Mutating a minibinder against a Thermoplasmata NUDIX domain protein

Target, a NUDIX domain-containing protein from Thermoplasmata: MRPFFTIDMEDYDDSDPVLYQPASRGIIWKNGKLALIRSVKYGYYKFPGGGVEEDETLIDALIREIREETGLEVIRTSIHEYGMSKRREKGIWDYVLDQDSYYYICDVSDKTYRQKLTKHEKEAKFILEYADPETAIEANERYLKRDHKVAIDRDTRVLRILAHEH

Starting binder, 82 residues: DLLKGFTKEEKKLFYAFQYFLKYLKFLNKKEKRLEKEIASGSSGSGSSSSNKKLIPVIKKLKKIIQRIAQRLHRKHPDVFLE

Folding the sequences together gives this model.
């Protein structure tokens, strides 16, 4: 899969334990707009997706996370590799997160399901919103000035790549 | 406050997870200290020979604790934020 970039915060040392968490993220175009997750509380956008669970493939995680976060049903045969990003950050935790995020272009069926959000996602009030990459980039840049969250910086960089190629 | 809104069970998982992380960090530091002592020690030092025997034991312990911490992190997304 095509490597996009690495974000290494270098906020750790050799003694810090490292935990690996691969993630799958969906790029879904519909009527010229991206299916994104918006945090109504915080005002940022992200690609739907999340961490791969134990005994789960990258593709199974992609389908599960998209359904849980957006209620959308991914058409498995439509899934194509797009690219990946690397992230290394300690942040506020007592471990270093070593995360590879794999981005897939995919289509969705007409079926929809109820969201199944985690506690954190409910608190952030995640909703499905179709938006132009430029709209999402602008919102995320405003957010990042207030709170530099690596996960949002990562997705903003991917949004810029998509906007440039489109 | 990272624990705000956590249930009693979620707090127990968080504290157990933190304990494993602290122990991994201790083992990482211990291993590095022993390796440094071996690299800078005199040939035939009893301290150097003793340190060489301890490193494999530390590596085995780290592997066990690492796996436990890794599984806790992946199985409990509601407790351990992305």

The site centred on the target's stretch from D14 to P22 and on its nearby D94 and Y95. The binder's first helix lay against D14 to P17, L19, D94 and Y95, while its second helix met V18 to Y20, E54 and Y95 and led into a C-terminal tail. All structures and binding effects came from computational prediction, and none was measured. Mutations were made in the binder, and each mutant was built on and compared with the baseline, the best design up to that point.

K29R changed a first-helix lysine that rested on target S15. The mutant was predicted to be on par with the baseline and was not kept. Arginine rested on S15 too, so either long, basic side chain seemed to serve.

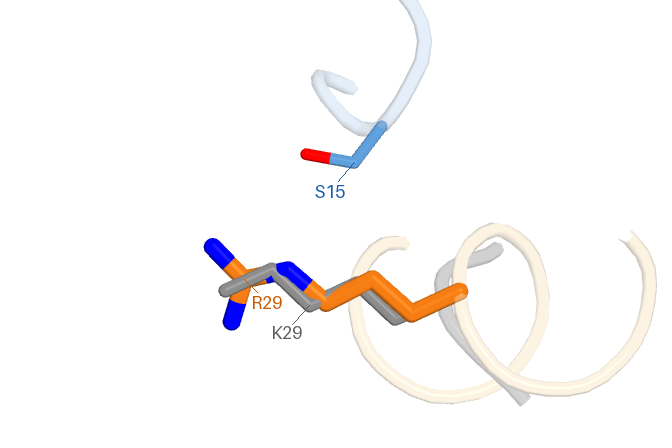
K29R beside target S15, with the old side chain in gray, the new one in orange and target residues in blue. The close-ups each come from a single predicted structure, whose polar contacts are dashed; the text goes by what most predictions agree on, which may be fewer bonds.

F17V shrank a first-helix ring that packed against target L19 and Y95. Modelled binding was about as strong as before, and the baseline stayed. Valine only grazed L19, but binder L21 now reached that residue, perhaps offsetting the lost ring.

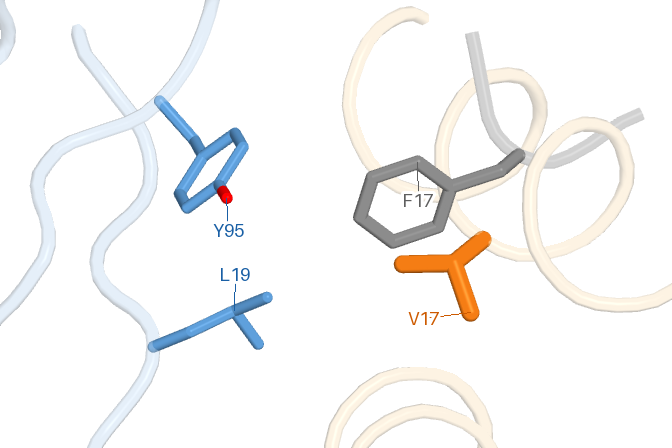
F17V with target L19 and Y95.

F17Q+L24K put polar side chains at that same position and at L24, which lay against target P17. Predicted affinity fell sharply, and the pair was dropped. Q17 hydrogen-bonded to target Y95 but did not pack on L19, and K24 found no stable partner. The binder shifted, losing salt bridges to target D16 and K119. Stripping nonpolar cover from L19 and P17 probably cost too much, though neither mutation was tested alone.

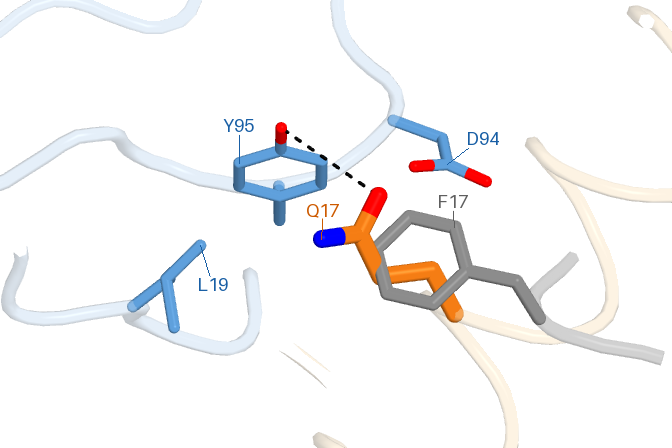
F17Q with target L19, D94 and Y95.

H73L replaced a second-helix histidine that touched target L19 and Y95 and hydrogen-bonded to the latter. The binder was predicted to hold the target more tightly, and this mutant became the baseline. Leucine kept only the L19 contact. Binder R74 moved its hydrogen bond from the backbone of target Y20 to that of E53 and settled against P22, while binder L81 gained target L97. A nonpolar partner for L19, together with these rearrangements, apparently outweighed the histidine's hydrogen bond.

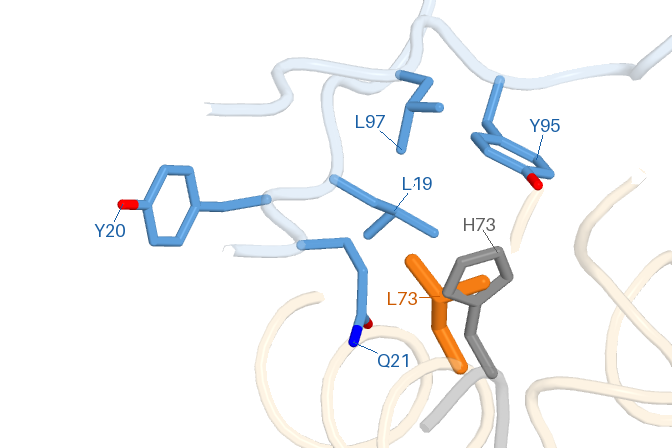
H73L with target L19, Y20, Q21, Y95 and L97.

L2V+L73V shortened the N-terminal loop leucine that touched target I92 and the new leucine on target L19. The mutant was likely a poorer binder and was set aside. V2 lay against target W93 instead, and V73 still met L19. Valine is shorter and less suited to helices than leucine, which may have mattered at 73, but the two effects could not be separated.

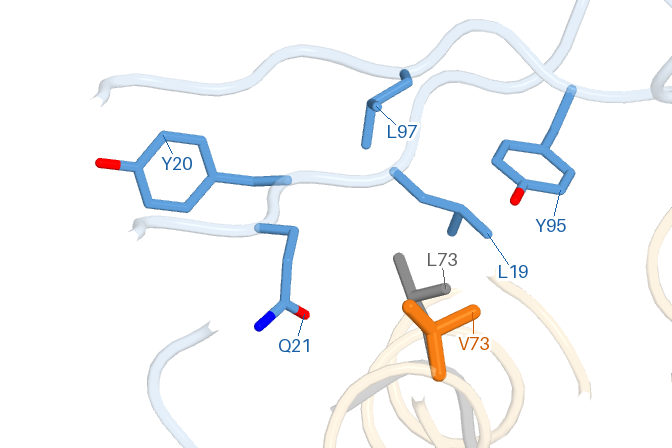
L73V with target L19, Y20, Q21, Y95 and L97.

F80M+E82P altered the tail, where the backbone of F80 hydrogen-bonded to target Y95 and E82 by now only brushed target W93, H120 and K149. Computed binding was stronger, and both mutations entered the baseline. M80 preserved the backbone bond and P82 packed against target H120, although binder L81 lost touch with target Q21. Proline may have stiffened the tail while adding a nonpolar contact, but the gain belonged to the pair.

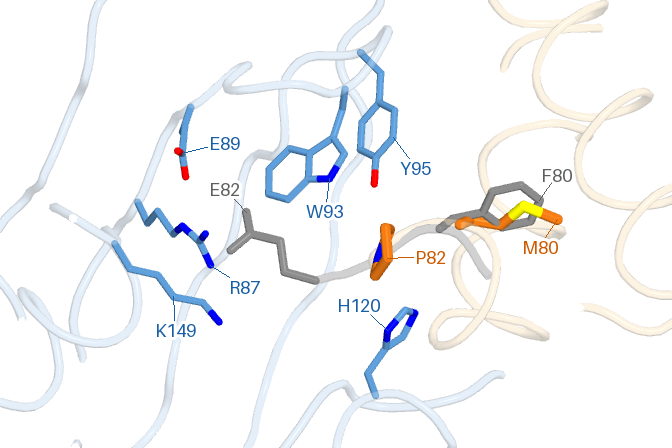
F80M+E82P with target R87, E89, W93, Y95, H120 and K149.

I65F enlarged a second-helix residue with no lasting target contact. Predicted affinity held, and the baseline was unchanged. The ring did not engage the target either, so the extra bulk presumably had nothing to act on.

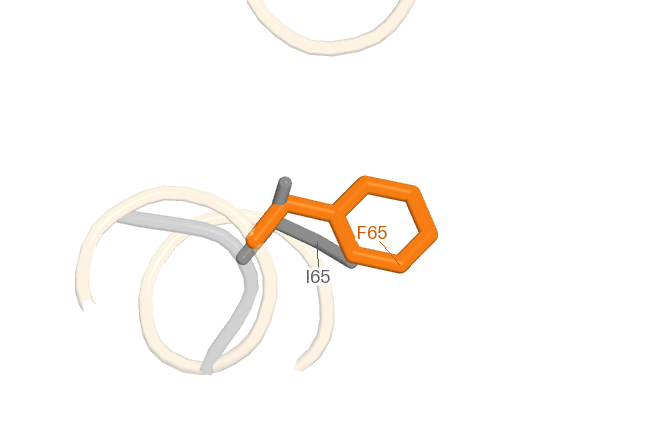
I65F, with no target residue near enough to be drawn.

Q70G+L81V changed a second-helix glutamine, which lay on target L19 and Y20 and hydrogen-bonded to the Y20 backbone, and the tail leucine on target W93 and L97. The binder was expected to grip more loosely, and the pair was dropped. G70 scarcely reached L19, and V81 kept only W93. Binder R74 left target P22, V52 and E53 for Y20 and E54. Glycine removed a well-placed side chain and tends to loosen helices, and either effect could have contributed.

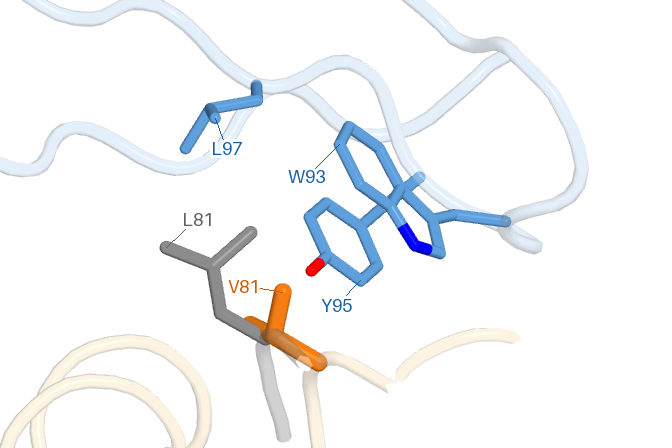
L81V with target W93, Y95 and L97.

K32I+L81V combined the same tail mutation with replacement of the first-helix lysine that formed a salt bridge with target D14. The mutant was likely level with the baseline and was not adopted. I32 packed against target D14 and S15, while V81 merely skimmed Q21 and Y95. Unless the two effects cancelled, neither the salt bridge nor the full leucine was essential, which pointed toward Q70G as the costlier part of the previous mutant.

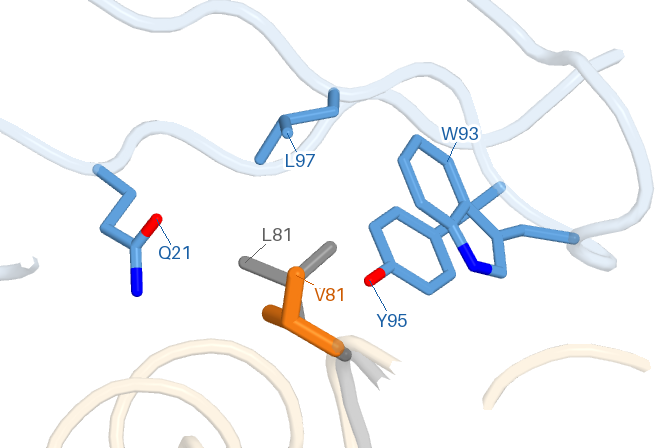
L81V with target Q21, W93, Y95 and L97.

M80Q made a polar residue of the tail methionine whose backbone bonded to target Y95. Modelled binding was weaker, so methionine stayed. Glutamine packed against Y95 and hydrogen-bonded to it, but binder L81 lost target L97, and binder R74 traded its bonds to the V52 and E53 backbone for a backbone bond with E54. The polar side chain seemed to have repositioned the tail at its neighbours' expense.

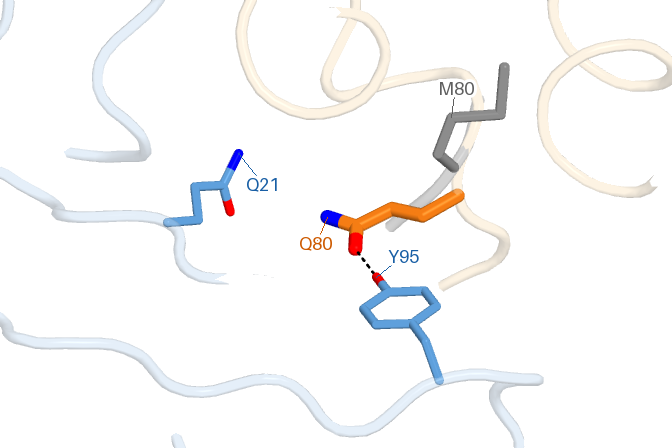
M80Q with target Q21 and Y95.

A69G+L81V trimmed a second-helix alanine in slight contact with target L19, along with the leucine on target W93 and L97. Predicted affinity dropped steeply, and the mutant was discarded. G69 still grazed L19, V81 made only faint contact with Y95 and L97, and binder R74 lost target P22 and V52. Because L81V had been tolerated alongside K32I, the likelier cause was glycine destabilising the helix that carried Q70, L73 and R74, though A69G was never isolated.

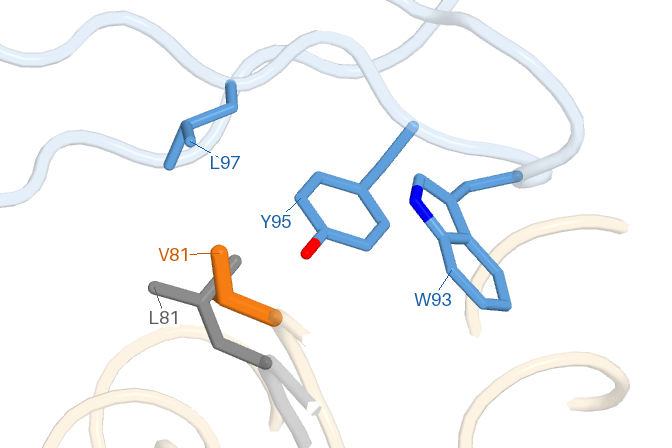
L81V with target W93, Y95 and L97.

Q18I+E35K changed two first-helix residues, a glutamine resting on target D94 and a glutamate with no steady partner on the target. The computed hold was about as tight as the baseline's, and neither mutation was kept. I18 also rested on D94, K35 remained unengaged, and binder L21 picked up target L19. The D94 contact apparently did not require a polar side chain.

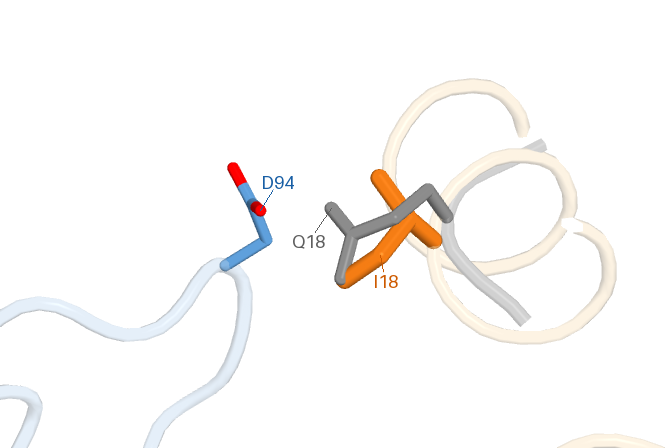
Q18I with target D94.

I68L swapped a second-helix isoleucine that made no stable target contact. The mutant was predicted to match the baseline, which stayed in place. Leucine likewise made none, as might be expected of so conservative a change.

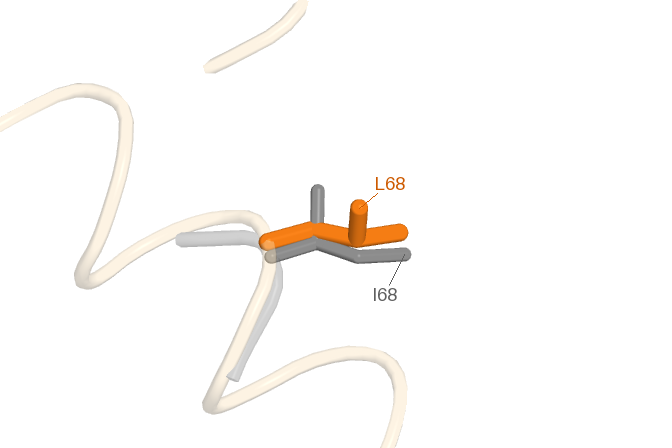
I68L, with no target residue close enough to appear.

K4H replaced an N-terminal loop lysine that had no regular contact with the target. Modelled binding was about as strong, and the mutation was not carried forward. Histidine found no partner either, suggesting that this charge mattered little.

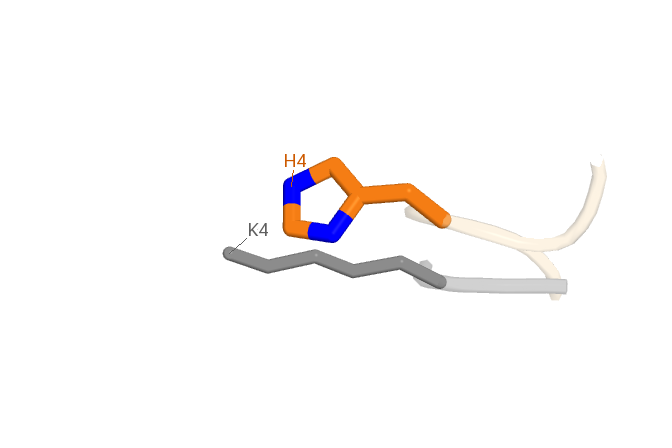
K4H, with no target residue within drawing range.

G5Y added a large ring where the N-terminal loop just touched target K119. Predicted affinity was essentially unchanged, and the baseline stood. Tyrosine also only grazed K119, so its bulk seemed to go unused.

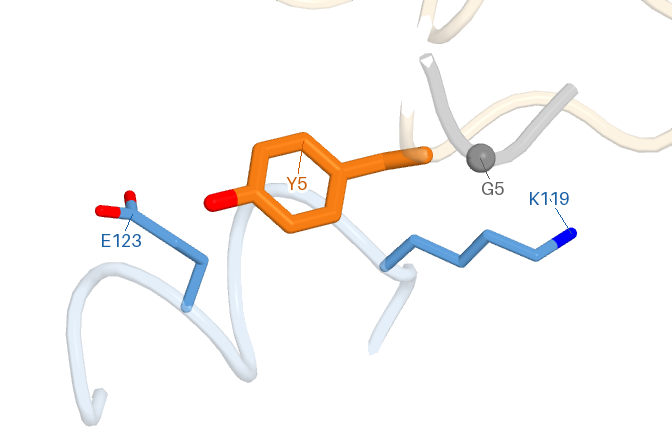
G5Y with target K119 and E123.

The best design overall was H73L+F80M+E82P, predicted to bind far better than the starting binder, with a confidently modelled interface.

Final binder: DLLKGFTKEEKKLFYAFQYFLKYLKFLNKKEKRLEKEIASGSSGSGSSSSNKKLIPVIKKLKKIIQRIAQRLLRKHPDVMLP

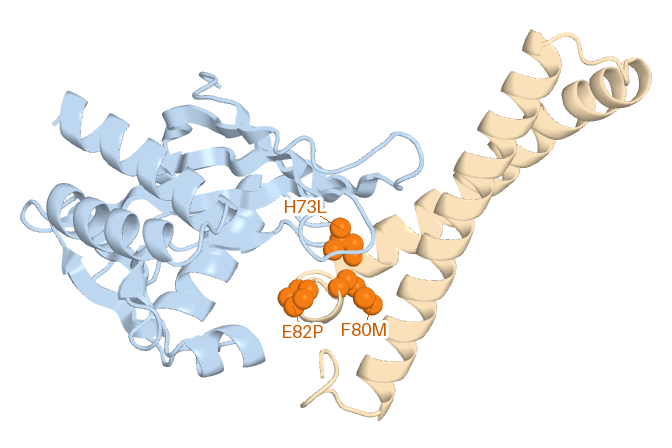
The whole final complex, with the target in pale blue, the binder in pale orange and side chains that differ from the start as orange spheres.

Taken together, the predictions favored nonpolar cover over the target's P17, L19 and Y95, supplied by binder F17, L21, L24 and L73. Position 17 tolerated valine, and at 73 leucine was preferred to histidine. Around this patch, the favored design had polar side chains bonding to the target's backbone: binder N28 to S15, Q66 to V18, Q70 to Y20, and R74 to V52 and E53. Basic binder residues K25, K32 and R71 paired with the target's D16, D14 and E54, although the K32 bridge appeared replaceable. In the tail, the predictions favored M80 together with P82, placing the backbone of 80 on target Y95, L81 on W93 and L97, and the proline on H120.

They disfavored glutamine at 80 and, on the evidence of paired mutations only, polar residues at 17 and 24 together, valine at 2 and 73 together, and glycine at 69 or 70 in the second helix. The substitutions tried at binder positions 4, 5, 18, 29, 35, 65 and 68 made little predicted difference.